# Fitting a nanobody to a winged helix protein

The surface covered by this nanobody belongs to a winged helix DNA-binding protein from Alphaproteobacteria. It combines a helical patch of hydrophobic and charged side chains with a neighbouring polar loop. Every structure and outcome described here is computed, and none has been checked by experiment.

Target sequence: MSRNANDKIWDVILFIGLHDSSAVPLASSDIFLGTELPKRTVIRIIDKLETLNVVKKTTDTQDRRVTRVQFTPVFTRLFDRHLEECFGQQLELFRGFL

Starting nanobody: QVQLVESGGGLVQAGGSLRLSCAASGFTFSSYPMRWYRQAPGKEREWVAAILSSGRTTYYADSVKGRFTISRDNAKNTVYLQMNSLKPEDTAVYYCNVSLPSDYEDDLDYWGQGTQVTVSA

Computed backbone of the complex, before any changes:
């Protein structure tokens, strides 16, 4: 029902990972909207993730009020491997039923 | 001076289609998500659709999923709402919306003047 601190952190990580693009990093306001978390909560989570070397923040070149957020290269590999392991198992199960 | 100007509303028969546009100015359009809302007479304003800053990700209220499509053209600073299979229940004033940072801690919502959509039976 209500999200605890770990659930909120994971929601932000999953949102970034599902919407991350090498061409156009997510804007912080996209994350506010997509996770439905308060702005202050999202900012604190992103700061924590930056400290843990999970994400990198950059200032938008056109609007200094906008922070762009993307996974670090190291975390991108870890996140992609995790998804492949999860989807690989689920995909084989689905193929067995189809 | 932030400005949002909706257009494309009108009268259409049930089952018909309309395409709304919202021209935006006074802020960096490509850096912010955009939303559509609507308000029928005597009702509260309700959220309809949202689109993230790049345009790749969209969200819809259950009442419009499969019938409405939100899109944006960041080169033209315009957000669109393609409305298909229109129903009388879709009759409302449609507004586009953006939330922008302010000098205060909270973001401020900006709204256009709206465009009337009327769907006859």
């Amino acid at each position: 029902m209500s999200r605890n601190a770990n659930d909120k952190i994971w929601d932000v990580i999953l949102f970034i990972g599902l919407h991350d693009s090498s061409a156009v990093p997510l804007a912080s306001s996209d994350i506010f909207l997509g996770t439905e978390l308060p702005k202050r909560t999202v900012i604190r989570i992103i700061d924590k993730l930056e400290t843990l070397n999970v994400v990198k923040k950059t200032t938008d070149t056109q609007d200094r009020r906008v922070t762009r957020v993307q996974f670090t290269p190291v975390f991108t590999r870890l996140f992609d491997r995790h998804l492949e392991e999860c989807f690989g198992q689920q995909l084989e199960l689905f193929r067995g039923f189809l | 001076q932030v400005q949002l100007v909706e257009s494309g509303g009108g009268l259409v028969q049930a089952g018909g289609s309309l395409r709304l546009s919202c021209a935006a100015s006074g802020f960096t359009f490509s850096s912010y998500p955009m939303r559509w809302y609507r308000q029928a007479p005597g009702k509260e304003r309700e959220w309809v659709a949202a689109i993230l800053s790049s345009g790749r990700t969209t969200y819809y209220a259950d009442s419009v999923k499969g019938r409405f499509t939100i899109s944006r053209d960041n080169a033209k600073n315009t957000v669109y709402l393609q409305m298909n299979s229109l129903k009388p229940e879709d009759t409302a004033v449609y507004y586009c919306n953006v939330s922008l940072p302010s000098d205060y801690e909270d973001d401020l919502d900006y709204w256009g003047q709206g465009t009337q959509v009327t769907v006859s039976a």

Numbering runs sequentially along each chain and follows no antibody scheme. At the start, the binder's CDR1 loop lies along the target loop from Asp60 to Val66, CDR2 covers target Phe15, His19, Asp30 and Leu33, and CDR3 reaches target Arg65 and Lys39. Each round makes replacements in the binder and is judged against the current lead, initially the starting design.

## CDR1 and CDR2 across the loop and helices

Round 1 combines Tyr32Glu and Tyr59Leu. In CDR1, Tyr32 hydrogen-bonds to target Asp63 and rests against it and Val66, while Tyr59 in CDR2 lies on target Leu33. The pair is predicted to be severely damaging, and no reliable binding arrangement emerges. Glutamate may be repelled by Asp63, but two aromatic rings disappear together, so the blame cannot be divided.

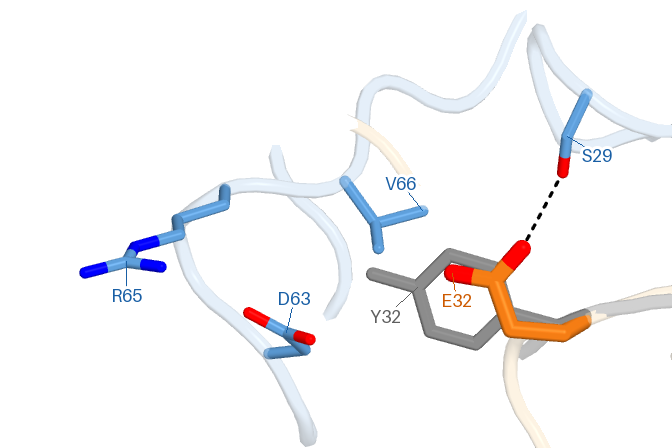
Tyr32Glu near target Asp63 and Val66, with the old side chain gray, the new one orange and target residues blue, as in all close-ups. Each close-up shows one of several predicted models, with close polar atoms joined by dashes; the text follows the consensus of the predictions, so the two can differ.

Round 2 tries Leu52Pro, at a CDR2 residue nestled against target Phe15, Asp30 and Leu33. It underperforms heavily in silico, leaving the placement of the binder uncertain. Proline has less reach and constrains the backbone, which could disturb both this contact and the neighbouring binder Ser53.

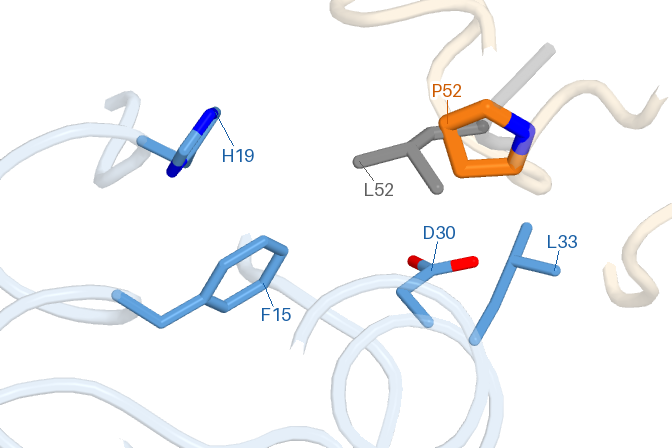
Leu52Pro beside target Phe15, Asp30 and Leu33.

In round 3, Tyr32Phe removes the hydroxyl from the ring that meets target Asp63 and Val66, and Arg35Met changes a CDR1 residue touching target Leu33. Together they are predicted to be damaging. Phe32 lies against target Ser29, Arg65 and Val66 without bonding to Asp63, and Met35 only grazes Leu33. New hydrogen bonds from binder Gly26 to target Arg65 and from binder Thr28 to Asp63 apparently do not compensate. The missing hydroxyl is a plausible cause, though it is not tested alone.

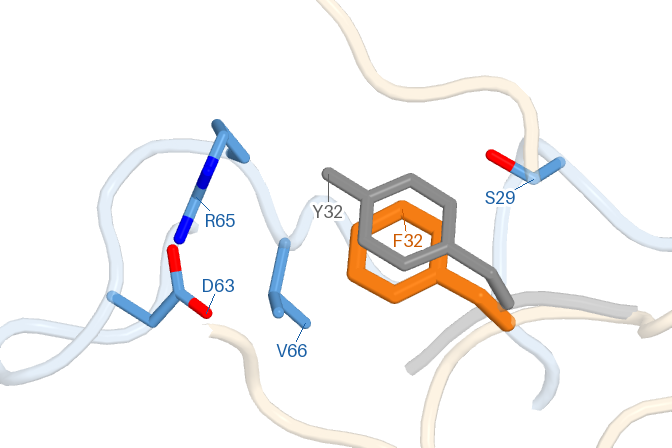
Tyr32Phe among target Ser29, Asp63, Arg65 and Val66.

Round 4 brings Leu52Arg to the site bordered by target Phe15, Asp30 and Leu33. The predicted damage is large, and the complex has no dependable geometry. Arginine could in principle pair with Asp30, but its long, charged side chain probably fits poorly between the hydrophobic neighbours.

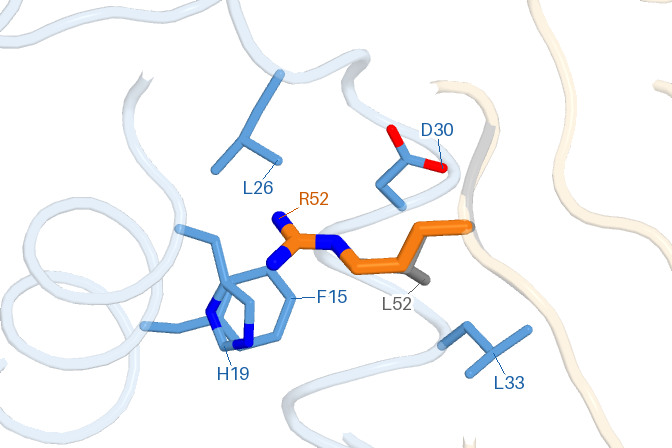
Leu52Arg laid onto the earlier design's pose, near target Phe15, Asp30 and Leu33.

Round 5 tests Ser31Asn in CDR1, where serine hydrogen-bonds to target Asp60 and touches Val66. The variant underperforms in silico and cannot be placed with confidence. Asparagine is also polar, but its larger amide may not suit a space that holds a small hydroxyl.

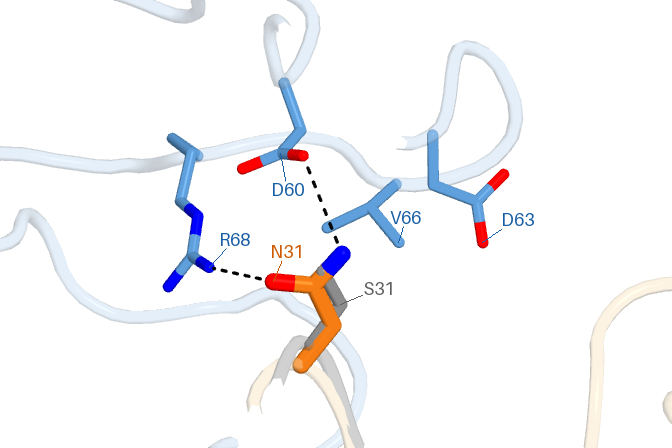
Ser31Asn near target Asp60 and Val66.

Tyr32Leu, in round 6, puts an aliphatic side chain in place of the ring contacting target Asp63 and Val66. This is predicted to be damaging. Leu32 only brushes target Ser29 and Val66, while in CDR3 the backbones of binder Ser102 and Tyr104 bond to target Lys39 and binder Glu105 meets target Arg40. Hydrophobicity alone seems an inadequate substitute for tyrosine's broad ring and hydroxyl.

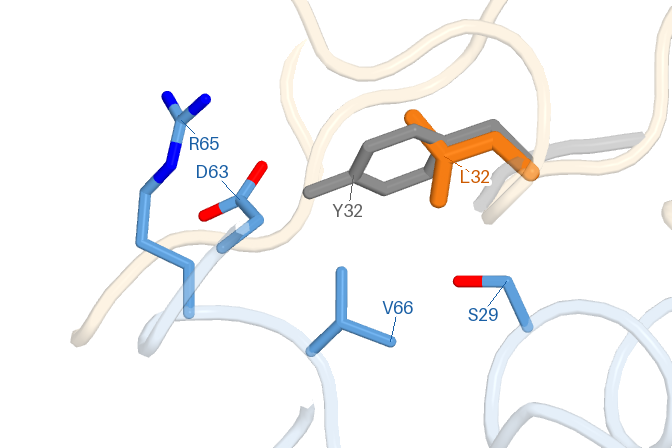
Tyr32Leu with target Ser29, Asp63 and Val66.

Round 7 pairs Pro33Val with Leu52Gln. Pro33 in CDR1 rests on target Ser29 and Leu33, and Leu52 on target Phe15, Asp30 and Leu33. The combination underperforms by a wide margin in silico, with no trustworthy model of the complex. Losing proline's rigidity or adding an amide to a largely hydrophobic contact could each be responsible.

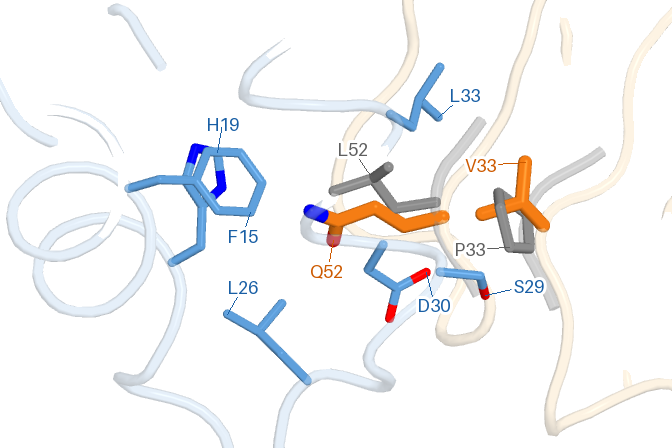
Leu52Gln and Pro33Val around target Phe15, Ser29, Asp30 and Leu33.

## The rim near target Gln62, Lys39 and Leu33

Round 8 makes Thr28Ala and Glu105Gln. Thr28 in CDR1 touches target Gln62 and Asp63, whereas Glu105 in CDR3 has only a glancing contact with target Lys39. The pair is predicted to be advantageous and becomes the current lead. Ala28 retains the Gln62 contact, Gln105 remains marginal, and binder Ser53 gains a hydrogen bond to target Arg68. That bond may help, but the local contacts do not explain the gain or assign it to either replacement.

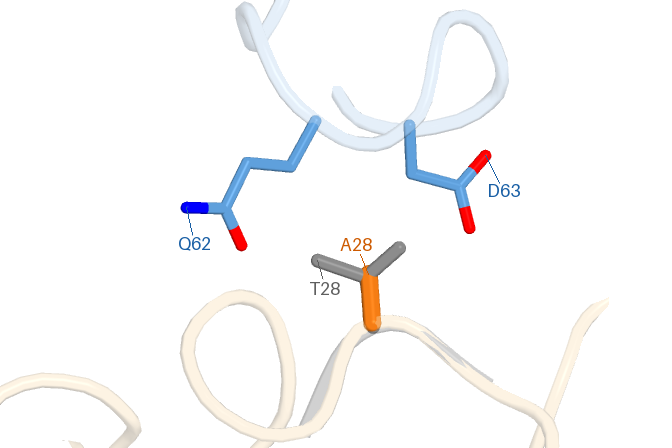
Thr28Ala beside target Gln62 and Asp63.

In round 9, Ala28Thr restores threonine beside target Gln62, and Tyr59Phe takes the hydroxyl off the ring lying on target Leu33. This design outperforms the lead in silico and succeeds it, carrying Gln105 along. Thr28 touches Gln62 and Asp63 and hydrogen-bonds to the latter, and Phe59 reaches target Phe15 as well as Leu33. The backbone of binder Pro101 loses its bond to target Arg65. A nonpolar ring plausibly suits the hydrophobic patch, although the threonine may share the credit.

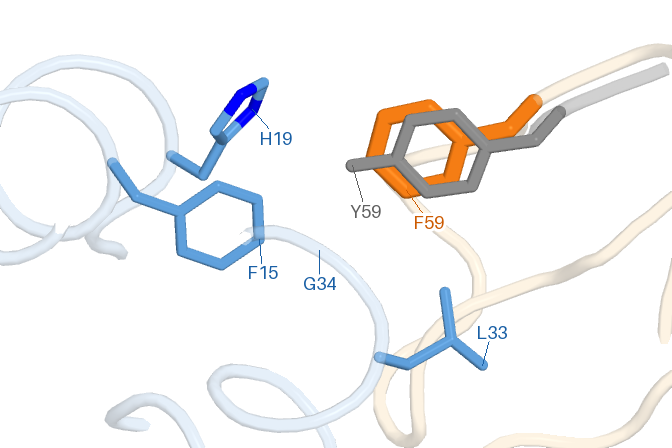
Tyr59Phe near target Phe15 and Leu33.

## Around target Asp30 and the polar loop

Round 10 introduces Ser53Ala in CDR2. The serine hydrogen-bonds to target Asp30 through both backbone and side chain, and also bonds to target Arg68. The replacement is predicted to be highly damaging, and the binder's position becomes unclear. Since only a hydroxyl is removed, its bonds to these charged residues probably anchor CDR2.

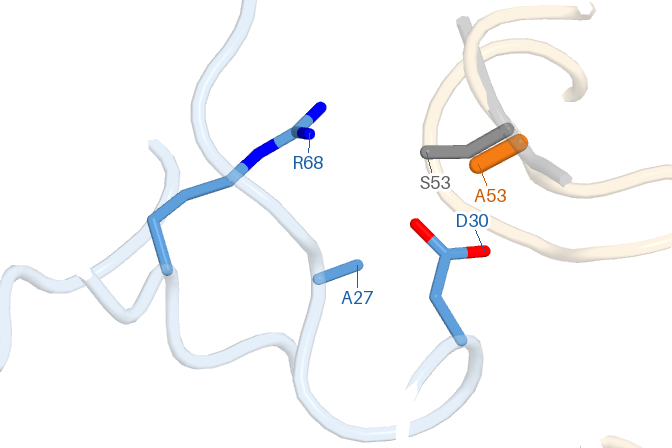
Ser53Ala with target Asp30 and Arg68.

Round 11 joins Tyr32Pro to Ser54Asn. In the current lead, Tyr32 bonds to target Asp63 and Arg65 and leans on Val66, while Ser54 in CDR2 touches target Val24. The variant underperforms badly in silico. Pro32 merely skims target Ser29 and Asp30, Asn54 skims target His19 and Leu26, and binder Pro33 picks up a contact with Asp30. Losing tyrosine's hold on the loop would fit round 6, though Asn54 may contribute.

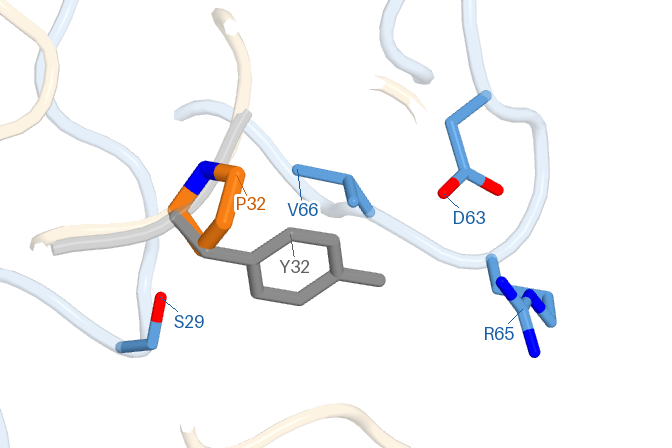
Tyr32Pro among target Ser29, Asp63, Arg65 and Val66.

Phe59His and Pro101Asn make up round 12. Phe59 covers target Phe15 and Leu33, and Pro101 in CDR3 sits against target Arg65. Severe damage is predicted, with no convincing docked structure. Histidine brings polarity to a hydrophobic patch and asparagine may loosen CDR3, but their effects cannot be separated.

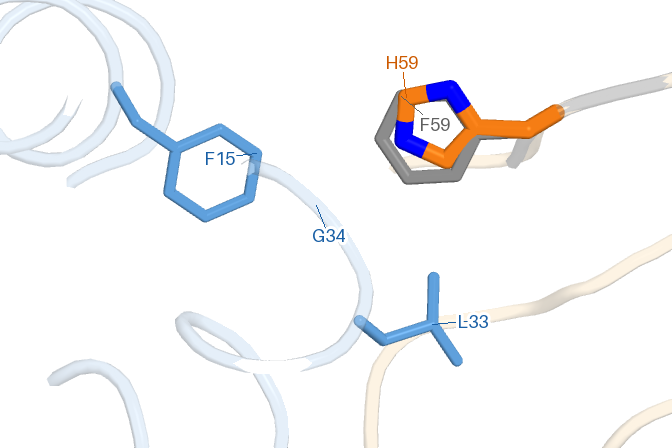
Phe59His laid onto the earlier design's pose, near target Phe15 and Leu33.

Round 13 repeats Ser31Asn on the current lead, whose serine bonds to target Asp60. Here it underperforms sharply in silico. Asn31 bonds to target Asp60 and Arg68 and touches Val66, yet binder Thr28 loses its close fit with target Gln62 and Asp63, and binder Ser30 loses its bond to Gln62. The larger side chain seems to push its neighbours off the loop, a reminder that a residue can gain contacts while the interface suffers.

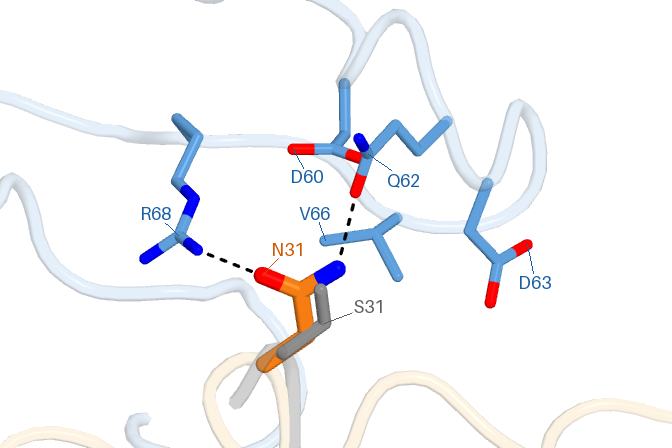
Ser31Asn beside target Asp60, Gln62, Val66 and Arg68.

## The CDR2 face and neighbouring contacts

Round 14 tries Leu52Ile, where leucine now touches target Phe15 and Asp30. The replacement is predicted to be advantageous and is carried forward. Ile52 keeps only the Asp30 contact, binder Phe59 gains one with target Gly34, and binder Arg35 leaves target Leu33. Isoleucine preserves size and hydrophobicity while branching nearer the backbone, which may let CDR2 settle better. The contacts alone do not clearly account for the gain.

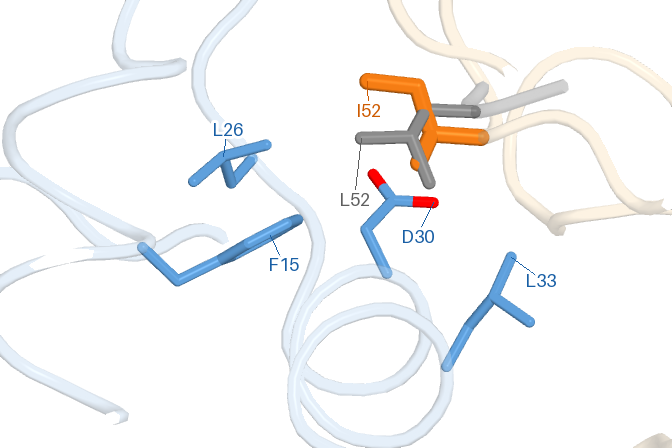
Leu52Ile near target Phe15, Asp30 and Leu33.

In round 15, Ser54Asp puts a charge on the residue touching target Val24. It is predicted to be tolerated, with essentially no change, so the lead keeps serine. Asp54 has no persistent target contact, and binder Ser53 loses its bond to target Arg68. This suggests that position 54 is peripheral, and that Ser53 matters mainly for its bonds to target Asp30.

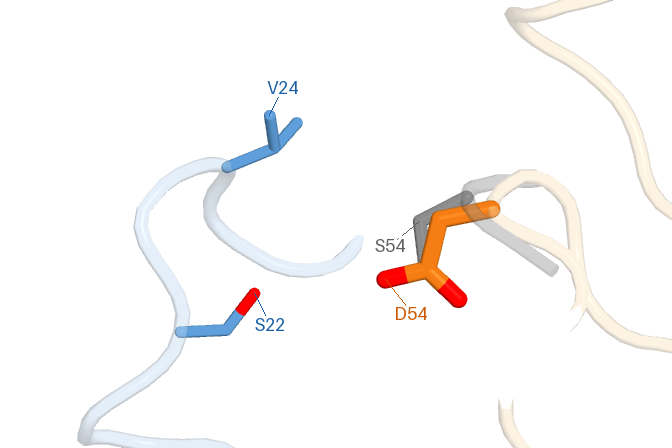
Ser54Asp near target Ser22 and Val24.

Round 16 combines Ser31Asn, at the serine contacting target Asp60 and Val66, with Ile52Ser, at the residue resting on target Asp30. The pair underperforms greatly in silico and yields no reliable complex. Asn31 has already fared poorly alone, so the result cannot show the cost of Ser52, although shrinking that side chain could leave a gap.

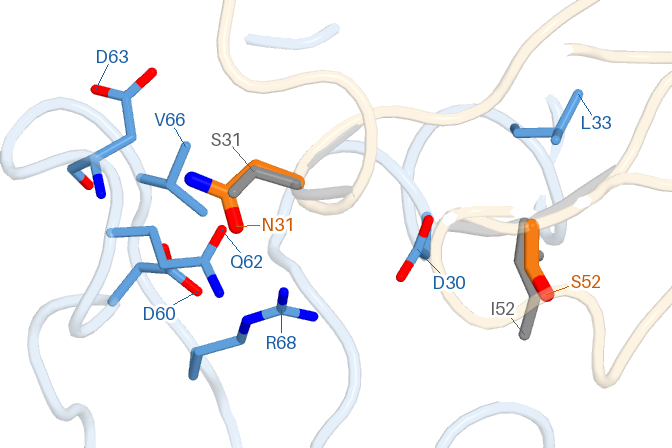
Ser31Asn and Ile52Ser laid onto the earlier design's pose, with target Asp30, Asp60 and Val66.

Ser31Thr, in round 17, adds a methyl group to the serine that bonds to target Asp60 and touches Val66. The prediction is that it is damaging. Thr31 keeps the Val66 contact but loses the Asp60 bond. Branching probably turns the hydroxyl away from its partner, again suggesting little spare room here.

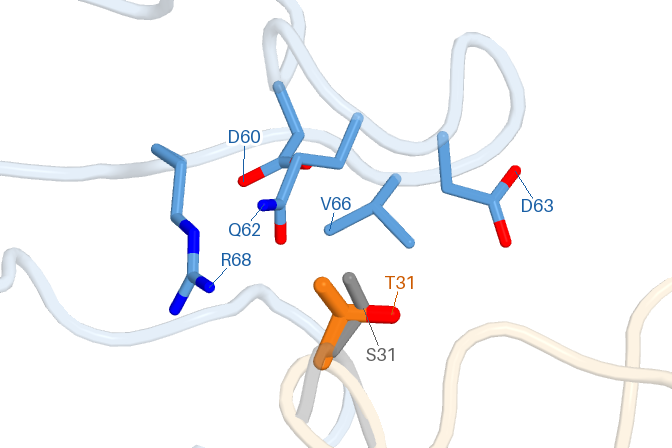
Ser31Thr beside target Asp60 and Val66.

Round 18 makes Ile52Asn and Thr57Asn in CDR2. Ile52 lies against target Asp30, and Thr57 both touches and hydrogen-bonds to target His19. This variant falls far below the lead in silico, without a well-defined binding position. A polar residue at 52 may be unfavourable, but disturbing the His19 contact could matter too.

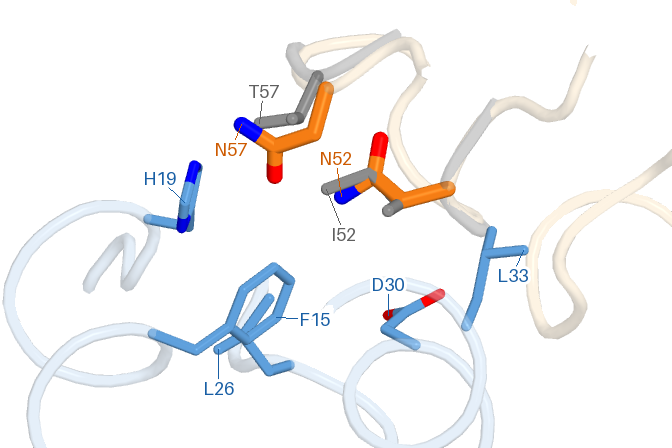
Ile52Asn and Thr57Asn near target Phe15, His19 and Asp30.

Round 19 couples Ile52Val, shortening the side chain on target Asp30, with Asp107Pro, at the CDR3 residue forming a salt bridge to target Lys39. Together they are predicted to be very damaging, and the binder cannot be reliably placed. Proline removes the charge and may reshape CDR3, so it remains unknown whether valine alone would be tolerated.

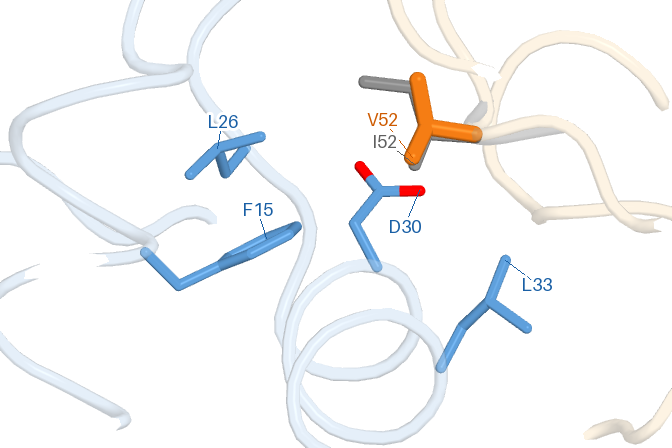
Ile52Val among target Phe15, Asp30 and Leu33.

## The whole interface

The best design overall comes from round 14 and carries Leu52Ile, Tyr59Phe and Glu105Gln, with Thr28 restored. It far outperforms the starting nanobody in silico, and its interface is predicted with confidence.

Final nanobody: QVQLVESGGGLVQAGGSLRLSCAASGFTFSSYPMRWYRQAPGKEREWVAAIISSGRTTFYADSVKGRFTISRDNAKNTVYLQMNSLKPEDTAVYYCNVSLPSDYQDDLDYWGQGTQVTVSA

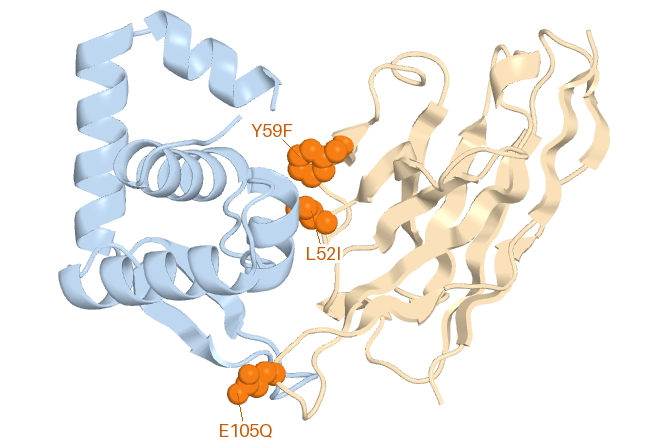
The whole final complex, with the target pale blue, the binder pale orange and side chains that differ from the start as orange spheres.

## What this target wants from a binder

Along the target's polar loop, the predictions favor a small serine at binder position 31, bonding to Asp60, and tyrosine at 32, offering a ring to Val66 and hydrogen bonds to Asp63 and Arg65. Binder Thr28 and Ser30 extend this contact to target Gln62.

On the helical patch, they favor a hydroxyl at binder position 53 for target Asp30, beside a medium-sized hydrophobic residue at 52, with isoleucine ahead of leucine. The best design also places binder Phe59 over target Phe15, Leu33 and Gly34. That choice and Gln105 arrive only alongside other replacements, so their individual value is uncertain. The same caution applies to keeping binder Pro33 on target Leu33, Thr57 on His19, Pro101 on Arg65 and Asp107 paired with Lys39. Binder position 54 has some freedom, since it tolerates aspartate.

The predictions argue against enlarging Ser31, giving up Tyr32, removing the Ser53 hydroxyl, or putting proline or arginine at 52. Polar residues at 52 also fare poorly, though only tested in pairs.